# Designing a minibinder against a STAS domain-containing protein

Target, a STAS domain-containing protein: MSSPATSLLPETLDTSAAGPLRIALLDRIDRGEPVRLDGSEVTRAGLACLQVLASARATAAEQDVDFRLDQPSEALARMIALAGLDAALGLPGDDDRDLAA

Starting binder: SREEEVEWYAEEARRAAERVSPELARELERYLERWRRSPRRQKEEIARILERQRERLREALAGLPEEERERILALAFLGFLKYWFEFRER

A model of the two together, with the target as the first chain:
């Protein structure tokens, strides 16, 4: 029944989405459940949601809960880089991971 | 130092927030004080992220009028601290 499932981030991660996103992520972290997010459908992302994601990753790390943001769309990846949150979200920036892609 | 740069960013942000509303400026000050009281490791982690955020946003916003840049930087500063501390409260 409970297995680590990838959660699909909604197309729009605006300010109004930040509260619900925080609640959902914190609930999973508090239960010790891995957080696995799929960012492939995101077309718009605001700073509030990105900051929630960064805070969630930092909190998960403190509690030894796995956190992954997978397959960020071009729009999401661009906003993360613009906000300077790439390292905070565990993404390859400039980066020590070789660019196999 | 990074902490001095955060304090400089905070002063810039507070002034911009005051132009939006007194309530926003007070909220910013509350979160700034929480950062100041944070354990050293957390203070430094937050400062590193804020420094990178400010650097990247300054580059991205270079073509905007100064007032608009200041407002966006202030909202980014406040938003980061707000979500950082509110996320972690249980």
């Amino acid at each position: 029944m409970s297995s680590p499932a990838t959660s699909l981030l909604p197309e729009t991660l605006d300010t109004s989405a930040a509260g619900p996103l925080r609640i959902a992520l914190l609930d999973r972290i508090d239960r010790g459940e891995p957080v696995r997010l799929d960012g492939s459908e995101v077309t718009r992302a605001g700073l509030a949601c990105l900051q929630v994601l960064a805070s969630a990753r930092a909190t998960a790390a403190e509690q030894d809960v796995d956190f992954r943001l997978d397959q960020p769309s071009e729009a999401l990846a661009r906003m993360i880089a613009l906000a300077g949150l790439d390292a905070a979200l565990g993404l390859p920036g400039d980066d020590d991971r070789d660019l196999a892609a | 130092s990074r902490e001095e740069e955060v304090e400089w960013y905070a002063e810039e942000a507070r002034r911009a927030a005051e132009r939006v509303s007194p309530e926003l400026a007070r909220e910013l000050e509350r979160y700034l004080e929480r950062w100041r009281r944070s354990p050293r490791r957390q203070k430094e982690e937050i400062a590193r992220i804020l420094e990178r955020q400010r650097e990247r946003l300054r580059e991205a916003l270079a073509g905007l009028p100064e007032e608009e840049r200041e407002r966006i930087l202030a909202l980014a500063f406040l938003g980061f601290l707000k979500y950082w501390f509110e996320f972690r409260e249980r």

All structures and binding outcomes here are computed predictions, with no affinity measurements behind them.

## The binder's tail and central contacts

Design 1. What does Glu89→Arg do in the binder's tail, where Glu89 makes a backbone hydrogen bond to target Arg22?

Result: The design ranks far lower than the starting binder, which remains the reference, the best design so far and the base for each new swap. No reliable bound arrangement emerges. Placing a positive charge near target Arg22 may cause repulsion.

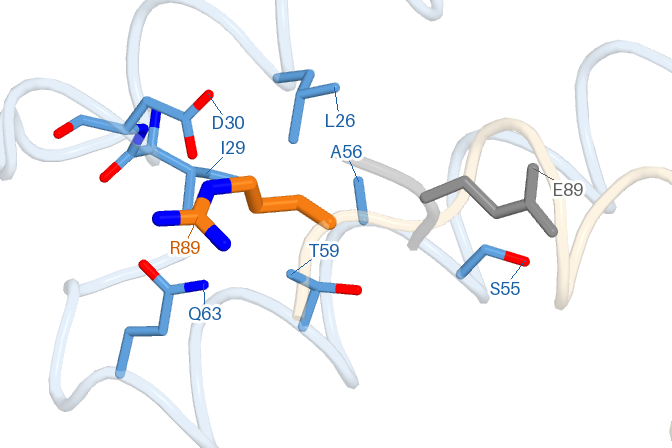
Glu89→Arg overlaid on the reference pose, with the old side chain gray, the new one orange and target residues, including Leu26, Asp30 and Thr59, blue. These views use one predicted model apiece and draw its polar contacts as dashes; the text counts only contacts that most of the models share.

Design 2. Binder Arg56 in helix 3 rests against target Gly84, while binder Gly79 in helix 4 grazes target Gln51. How does Arg56→Phe + Gly79→His fare?

Result: Predicted affinity decreases sharply, and the binder cannot be placed with confidence. A ring may not fit where glycine stood, but the effects of the two swaps cannot be separated.

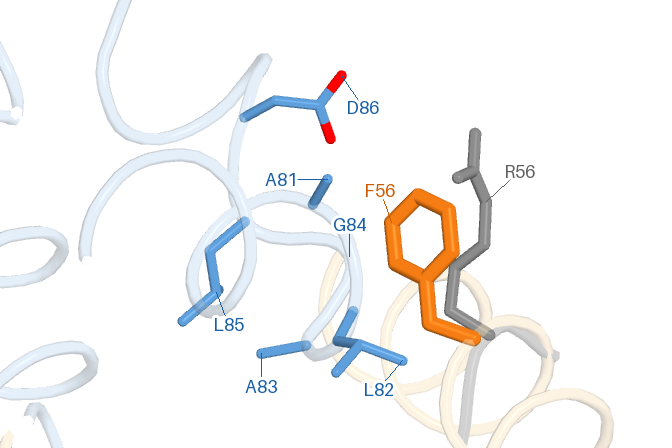
Arg56→Phe overlaid on the reference pose near target Ala83, Gly84 and Asp86.

## The helices behind the binding face

Design 3. Binder Ala16 in helix 1 and Arg34 in helix 2 have no lasting contact with the target. What follows from Ala16→Gln + Arg34→Glu?

Result: This design ranks higher and becomes the reference, so both swaps carry forward. Neither new residue engages the target, leaving the gain unexplained by direct contacts. A change in the binder's overall charge or internal interactions could contribute.

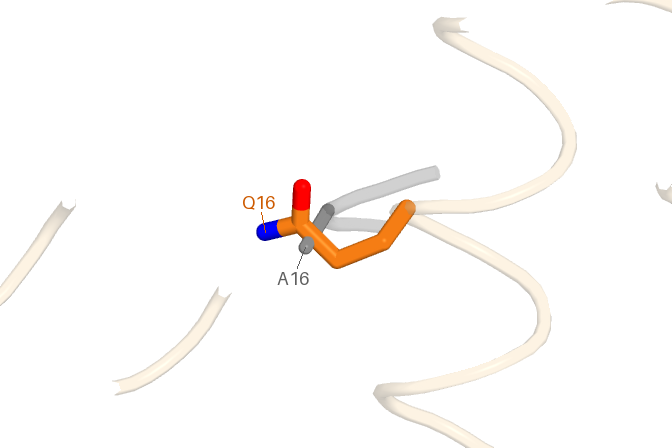
Ala16→Gln, with no target residue near enough to show.

Design 4. What happens with Val6→Ile, at a position in binder helix 1 that also lacks a regular target partner?

Result: The swap is predicted to stabilize the complex and joins the reference. Ile6 stays off the interface, so its extra carbon may act through the binder's own packing. Relative to the start, the accumulated swaps come with some added contacts: binder Gln53 hydrogen-bonds to target Gln51, and binder Leu57 lies against target Ala83.

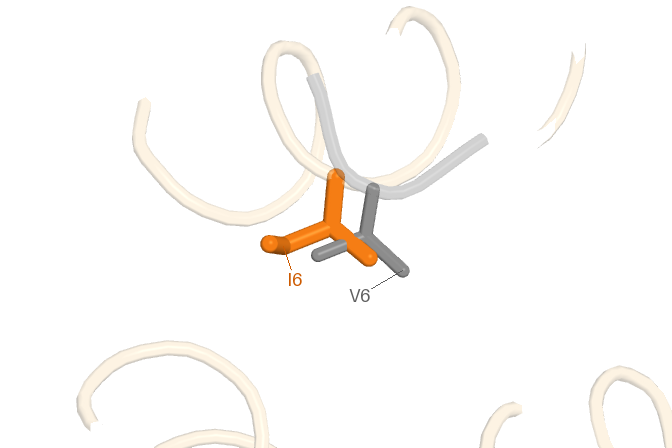
Val6→Ile, with no target residue within drawing distance.

## Where helices 3 and 4 meet the target

Design 5. With binder Leu57 against target Ala83 and binder Gly79 just reaching target Gln51, what is the effect of Leu57→Val + Gly79→Gln?

Result: It ranks much worse than the reference. Val57 only brushes target Leu82, Gln79 skims target Leu47 and Gln51, and binder Gln53 loses its hydrogen bond to target Gln51. Valine may be too short, glutamine too bulky, or both.

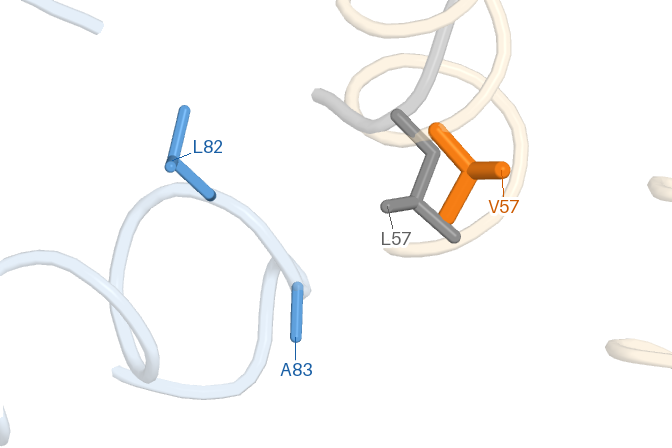
Leu57→Val beside target Leu82 and Ala83.

Design 6. Binder Arg52 and Arg56 both lean on target Gly84, and Arg52 forms a salt bridge with target Asp86. How does Arg52→Tyr + Arg56→Asn compare?

Result: The pair is predicted to destabilize the complex greatly. Both new residues still meet target Gly84, and Asn56 hydrogen-bonds to the backbone of target Ala81, but the salt bridge disappears. Removing two positive charges beside an acidic part of the target probably costs more than the new bond returns.

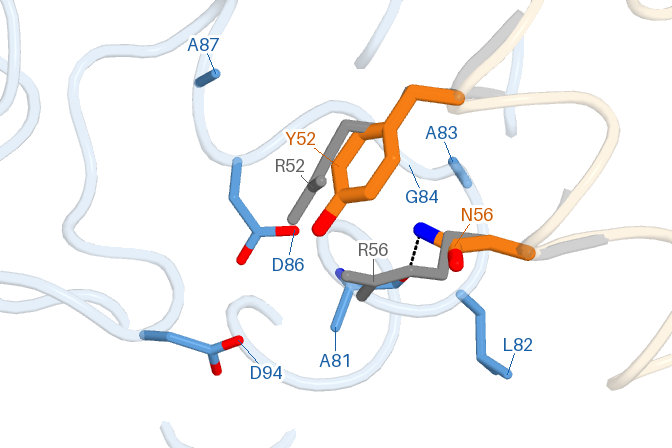
Arg52→Tyr + Arg56→Asn near target Ala81, Gly84 and Asp86.

Design 7. What does Ile49→Met + Ala76→Asn do, given that binder Ile49 sits against target Ala88 and binder Ala76 makes a backbone hydrogen bond to target Gln51?

Result: There is a large decrease in predicted affinity. Met49 hardly reaches target Ala88, and Asn76 trades the bond for a faint contact with target Leu47. Binder Gln53 gains a bond to the backbone of target Ala83 and binder Trp84 settles against target Ser55, apparently too little to offset two loosened anchors.

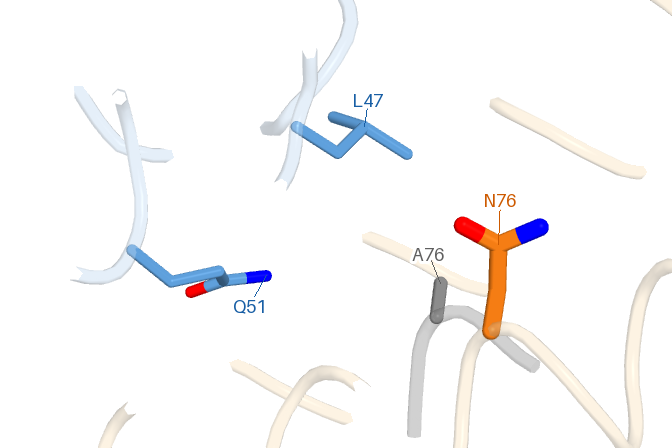
Ala76→Asn, one of the two swaps, near target Leu47 and Gln51.

Design 8. Binder Leu64 lies in a loop with no stable target contact. How does Leu64→Tyr + Ala76→Asn fare, again changing the alanine bonded to target Gln51?

Result: The design ranks lower. Tyr64 finds no target partner, while Asn76 hydrogen-bonds to target Gln51 in place of the backbone bond. Binder Gln53 gives up its own bond to that glutamine, bonding to the backbone of target Ala83 and touching target Leu85. The rearranged network may be less favorable.

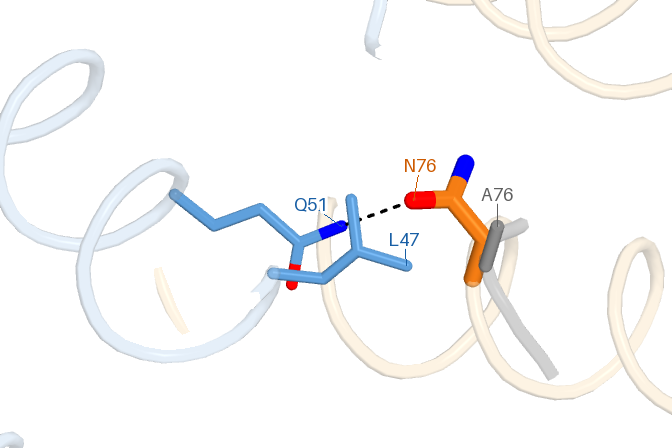
Ala76→Asn with target Leu47 and Gln51 alongside.

Design 9. Binder Gly79 has only a glancing contact with target Gln51. What does Gly79→Met do alone?

Result: Predicted affinity decreases, although Met79 now nestles against target Leu47 and Ala48 and binder Gln53 bonds to the backbone of target Ala83. Together with the histidine and glutamine designs, this suggests that glycine lets helix 4 approach closely, and that a large side chain disturbs the fit even when it adds contacts.

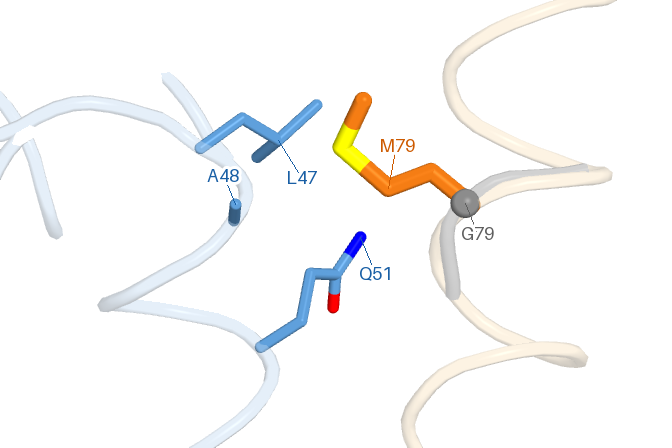
Gly79→Met beside target Leu47, Ala48 and Gln51.

Design 10. Binder Ile49 touches target Ala88, whereas binder Leu75 in helix 4 has no persistent target contact. What comes of Ile49→Leu + Leu75→Val?

Result: It ranks far worse, with no dependable binding pose. Both swaps look mild, but they move the side chain's branch point, and valine suits helices less well than leucine. Either could upset the packing.

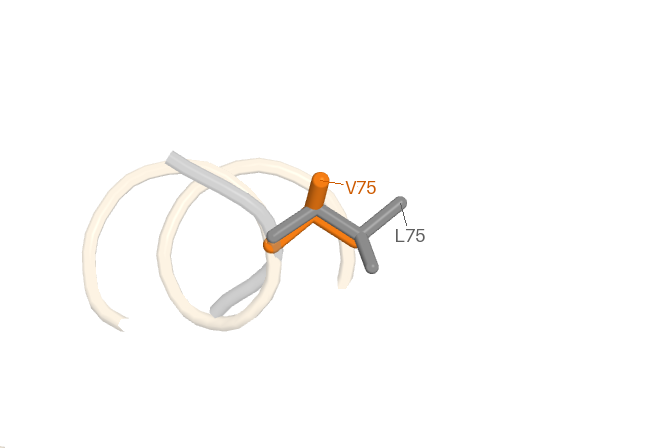
Leu75→Val overlaid on the reference pose, with no target residue close enough to draw.

Design 11. What does Ala76→Asn do by itself, at the binder residue whose backbone bonds to target Gln51?

Result: The swap is predicted to destabilize the complex. Asn76 hydrogen-bonds to target Gln51, while binder Gln53 leaves that partner for target Ala83, Gly84 and Leu85. Binder Leu57 also loses target Ala83. The asparagine seems to compete for a partner that is already well served, which could also account for design 8.

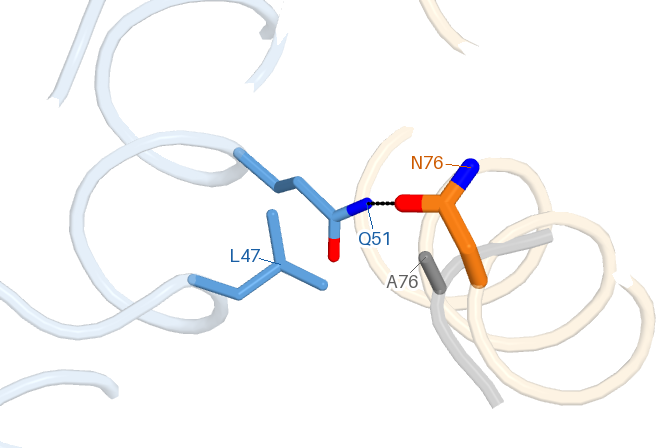
Ala76→Asn alone, near target Leu47 and Gln51.

## The charged edges and the aromatic core

Design 12. Binder Glu45 in helix 3 lightly touches target Ala58, and binder Glu89 has its backbone bond to target Arg22. How does Glu45→Ala + Glu89→Tyr rank?

Result: It ranks far lower. Ala45 loses touch with the target, Tyr89 keeps the backbone bond, and binder Gln53 gains one to the backbone of target Ala83. These small changes do not explain so large a drop. Both replacements tried at position 89 remove a negative charge near target Arg22, which may matter, though Ala45 could contribute here.

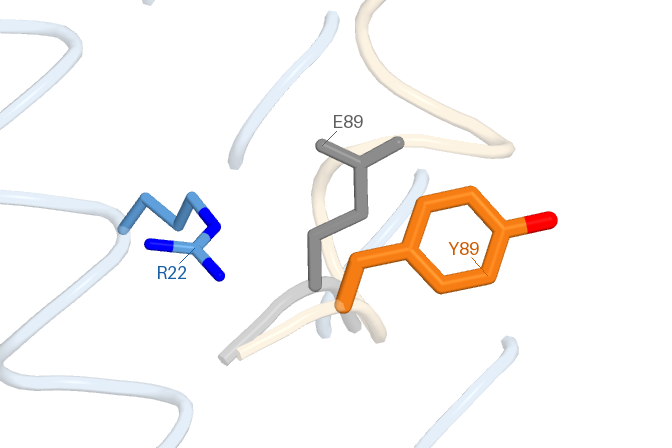
Glu89→Tyr beside target Arg22.

Design 13. Binder Phe80 presses on target Gln51 and bonds to it through the backbone. Binder Tyr83 covers target Ala48, Gln51 and Val52, with a backbone bond to target Ser55. What follows from Phe80→Val + Tyr83→Phe?

Result: Predicted affinity decreases steeply, and the binder's placement becomes uncertain. Losing a ring at position 80 could leave a gap in the core, but a role for the tyrosine hydroxyl cannot be excluded.

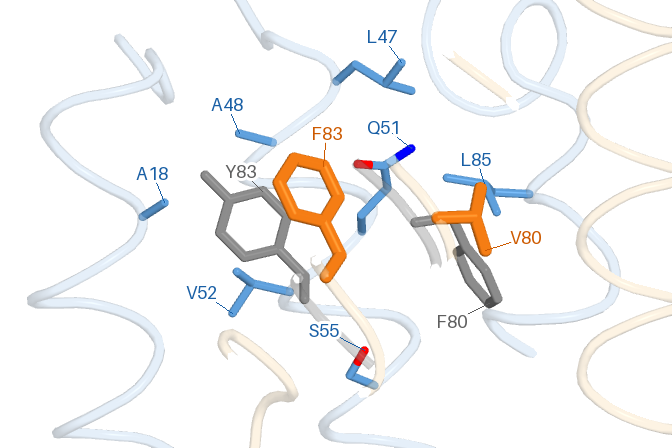
Phe80→Val + Tyr83→Phe overlaid on the reference pose near target Ala48, Gln51, Val52 and Ser55.

Design 14. Binder Arg52 touches target Gly84 and pairs with target Asp86; binder Arg88 touches target Thr59 and pairs with target Glu62. What does Arg52→Lys + Arg88→Asn do?

Result: These swaps are predicted to destabilize the complex strongly. Lys52 stays against target Gly84 but forms its salt bridge with target Asp95. Asn88 touches and hydrogen-bonds to target Thr59, without the bridge to target Glu62. One or both original charge pairs probably matter, and keeping a charge need not keep its partner.

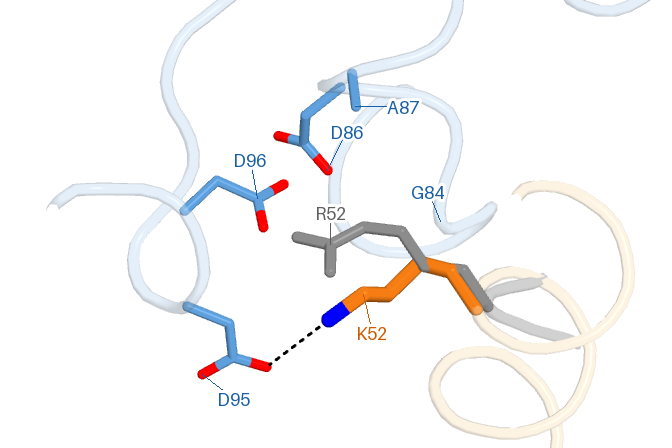
Arg52→Lys near target Gly84, Asp86 and Asp95.

Design 15. Binder Tyr83 lies over target Ala48, Gln51 and Val52, while binder Arg90 meets target Leu26 and forms a salt bridge with target Asp30. How does Tyr83→Ile + Arg90→Tyr compare?

Result: The design ranks much worse. Ile83 retains the packing but lacks tyrosine's backbone bond to target Ser55, and Tyr90 merely grazes target Arg22. Binder Trp84 now rests on target Ser55 without its bond, and binder Phe87 loses target Leu25. The end of helix 4 appears less well seated, through either swap or both.

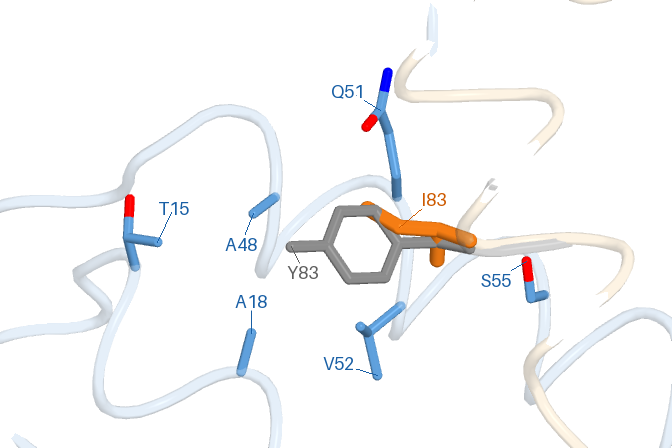
Tyr83→Ile near target Ala48, Gln51, Val52 and Ser55.

## Along helix 3 and around target Gln51

Design 16. What happens when Ala76→Lys places a long, charged side chain on the binder residue that makes a backbone bond to target Gln51?

Result: Predicted affinity decreases greatly. Lys76 lies against target Leu47 and the bond is gone. Binder Gln53 gains a bond to the backbone of target Ala83, but binder Leu57 loses that residue and binder Trp84 loses its bond to target Ser55. As with asparagine, anything larger than alanine may be hard to accommodate.

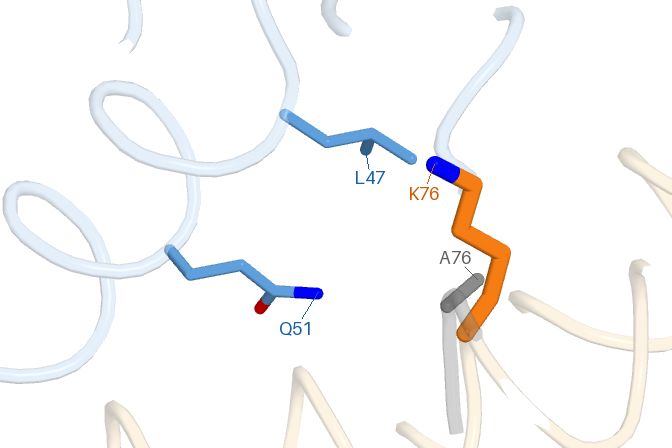
Ala76→Lys beside target Leu47 and Gln51.

Design 17. Binder Ile49 rests on target Ala88. What does Ile49→Met do on its own?

Result: It ranks far lower and yields no trustworthy bound structure. The compact, branched isoleucine may provide a fit that flexible methionine cannot. This could explain why design 7 loses more than Ala76→Asn alone.

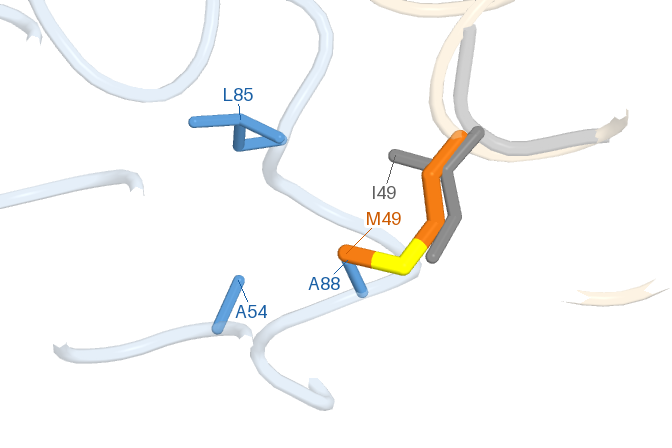
Ile49→Met overlaid on the reference pose near target Ala54, Leu85 and Ala88.

Design 18. Binder Ala47 in helix 3 has no consistent target contact. What is the effect of Ala47→Glu?

Result: The swap is predicted to destabilize the complex severely. Glu47 also stays off the target. Binder Arg52 gains a salt bridge with target Asp94, binder Gln53 bonds to the backbone of target Ala83, and binder Leu57 loses its contact there. Helix 3 may shift, although the contacts do not clearly account for the size of the loss.

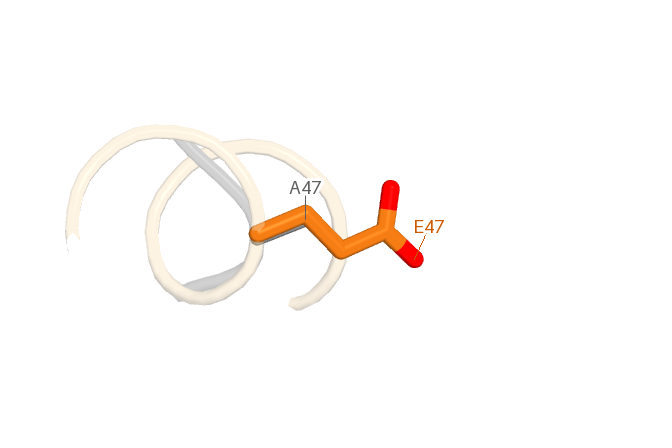
Ala47→Glu, with no target residue near enough to appear.

## The whole interface

The best overall is design 4, which carries Val6→Ile + Ala16→Gln + Arg34→Glu. It ranks far higher than the start and has a confidently predicted interface.

Final binder: SREEEIEWYAEEARRQAERVSPELARELERYLEEWRRSPRRQKEEIARILERQRERLREALAGLPEEERERILALAFLGFLKYWFEFRER

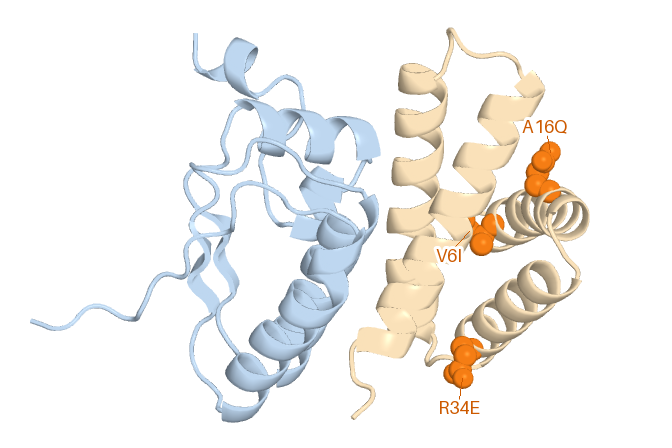
The final complex, with the target pale blue, the binder pale orange and the side chains from Val6→Ile + Ala16→Gln + Arg34→Glu as orange spheres.

The predictions favor keeping an aromatic face on binder helix 4. Binder Phe80, Tyr83 and Trp84 cover the target helix from Ala48 to Ala58, and binder Phe87 fills a patch that includes target Leu25, Leu26, Ile29 and Val52. The case for Trp84 and Phe87 rests on modelled contacts alone. Backbone hydrogen bonds to target Gln51, Ser55 and Arg22 hold this face, and small residues at binder positions 76 and 79, alanine and glycine, appear to let it sit closely.

On binder helix 3, the favored arrangement has hydrophobic Ile49 against target Ala88, Leu57 against target Ala83 and polar Gln53 bonded to target Gln51. Around the edges, binder Arg52, Arg88 and Arg90 pair with target Asp86, Glu62 and Asp30, respectively, and binder Glu89 stays acidic near target Arg22. The evidence for Leu57 and these arginines comes from paired swaps.

The predictions argue against enlarging binder positions 76 or 79, placing methionine at 49 or glutamate at 47, reversing the charge at 89, and trading established bonds for new contacts. They favor preserving the binding face, with the gains here coming from swaps in the supporting helices 1 and 2.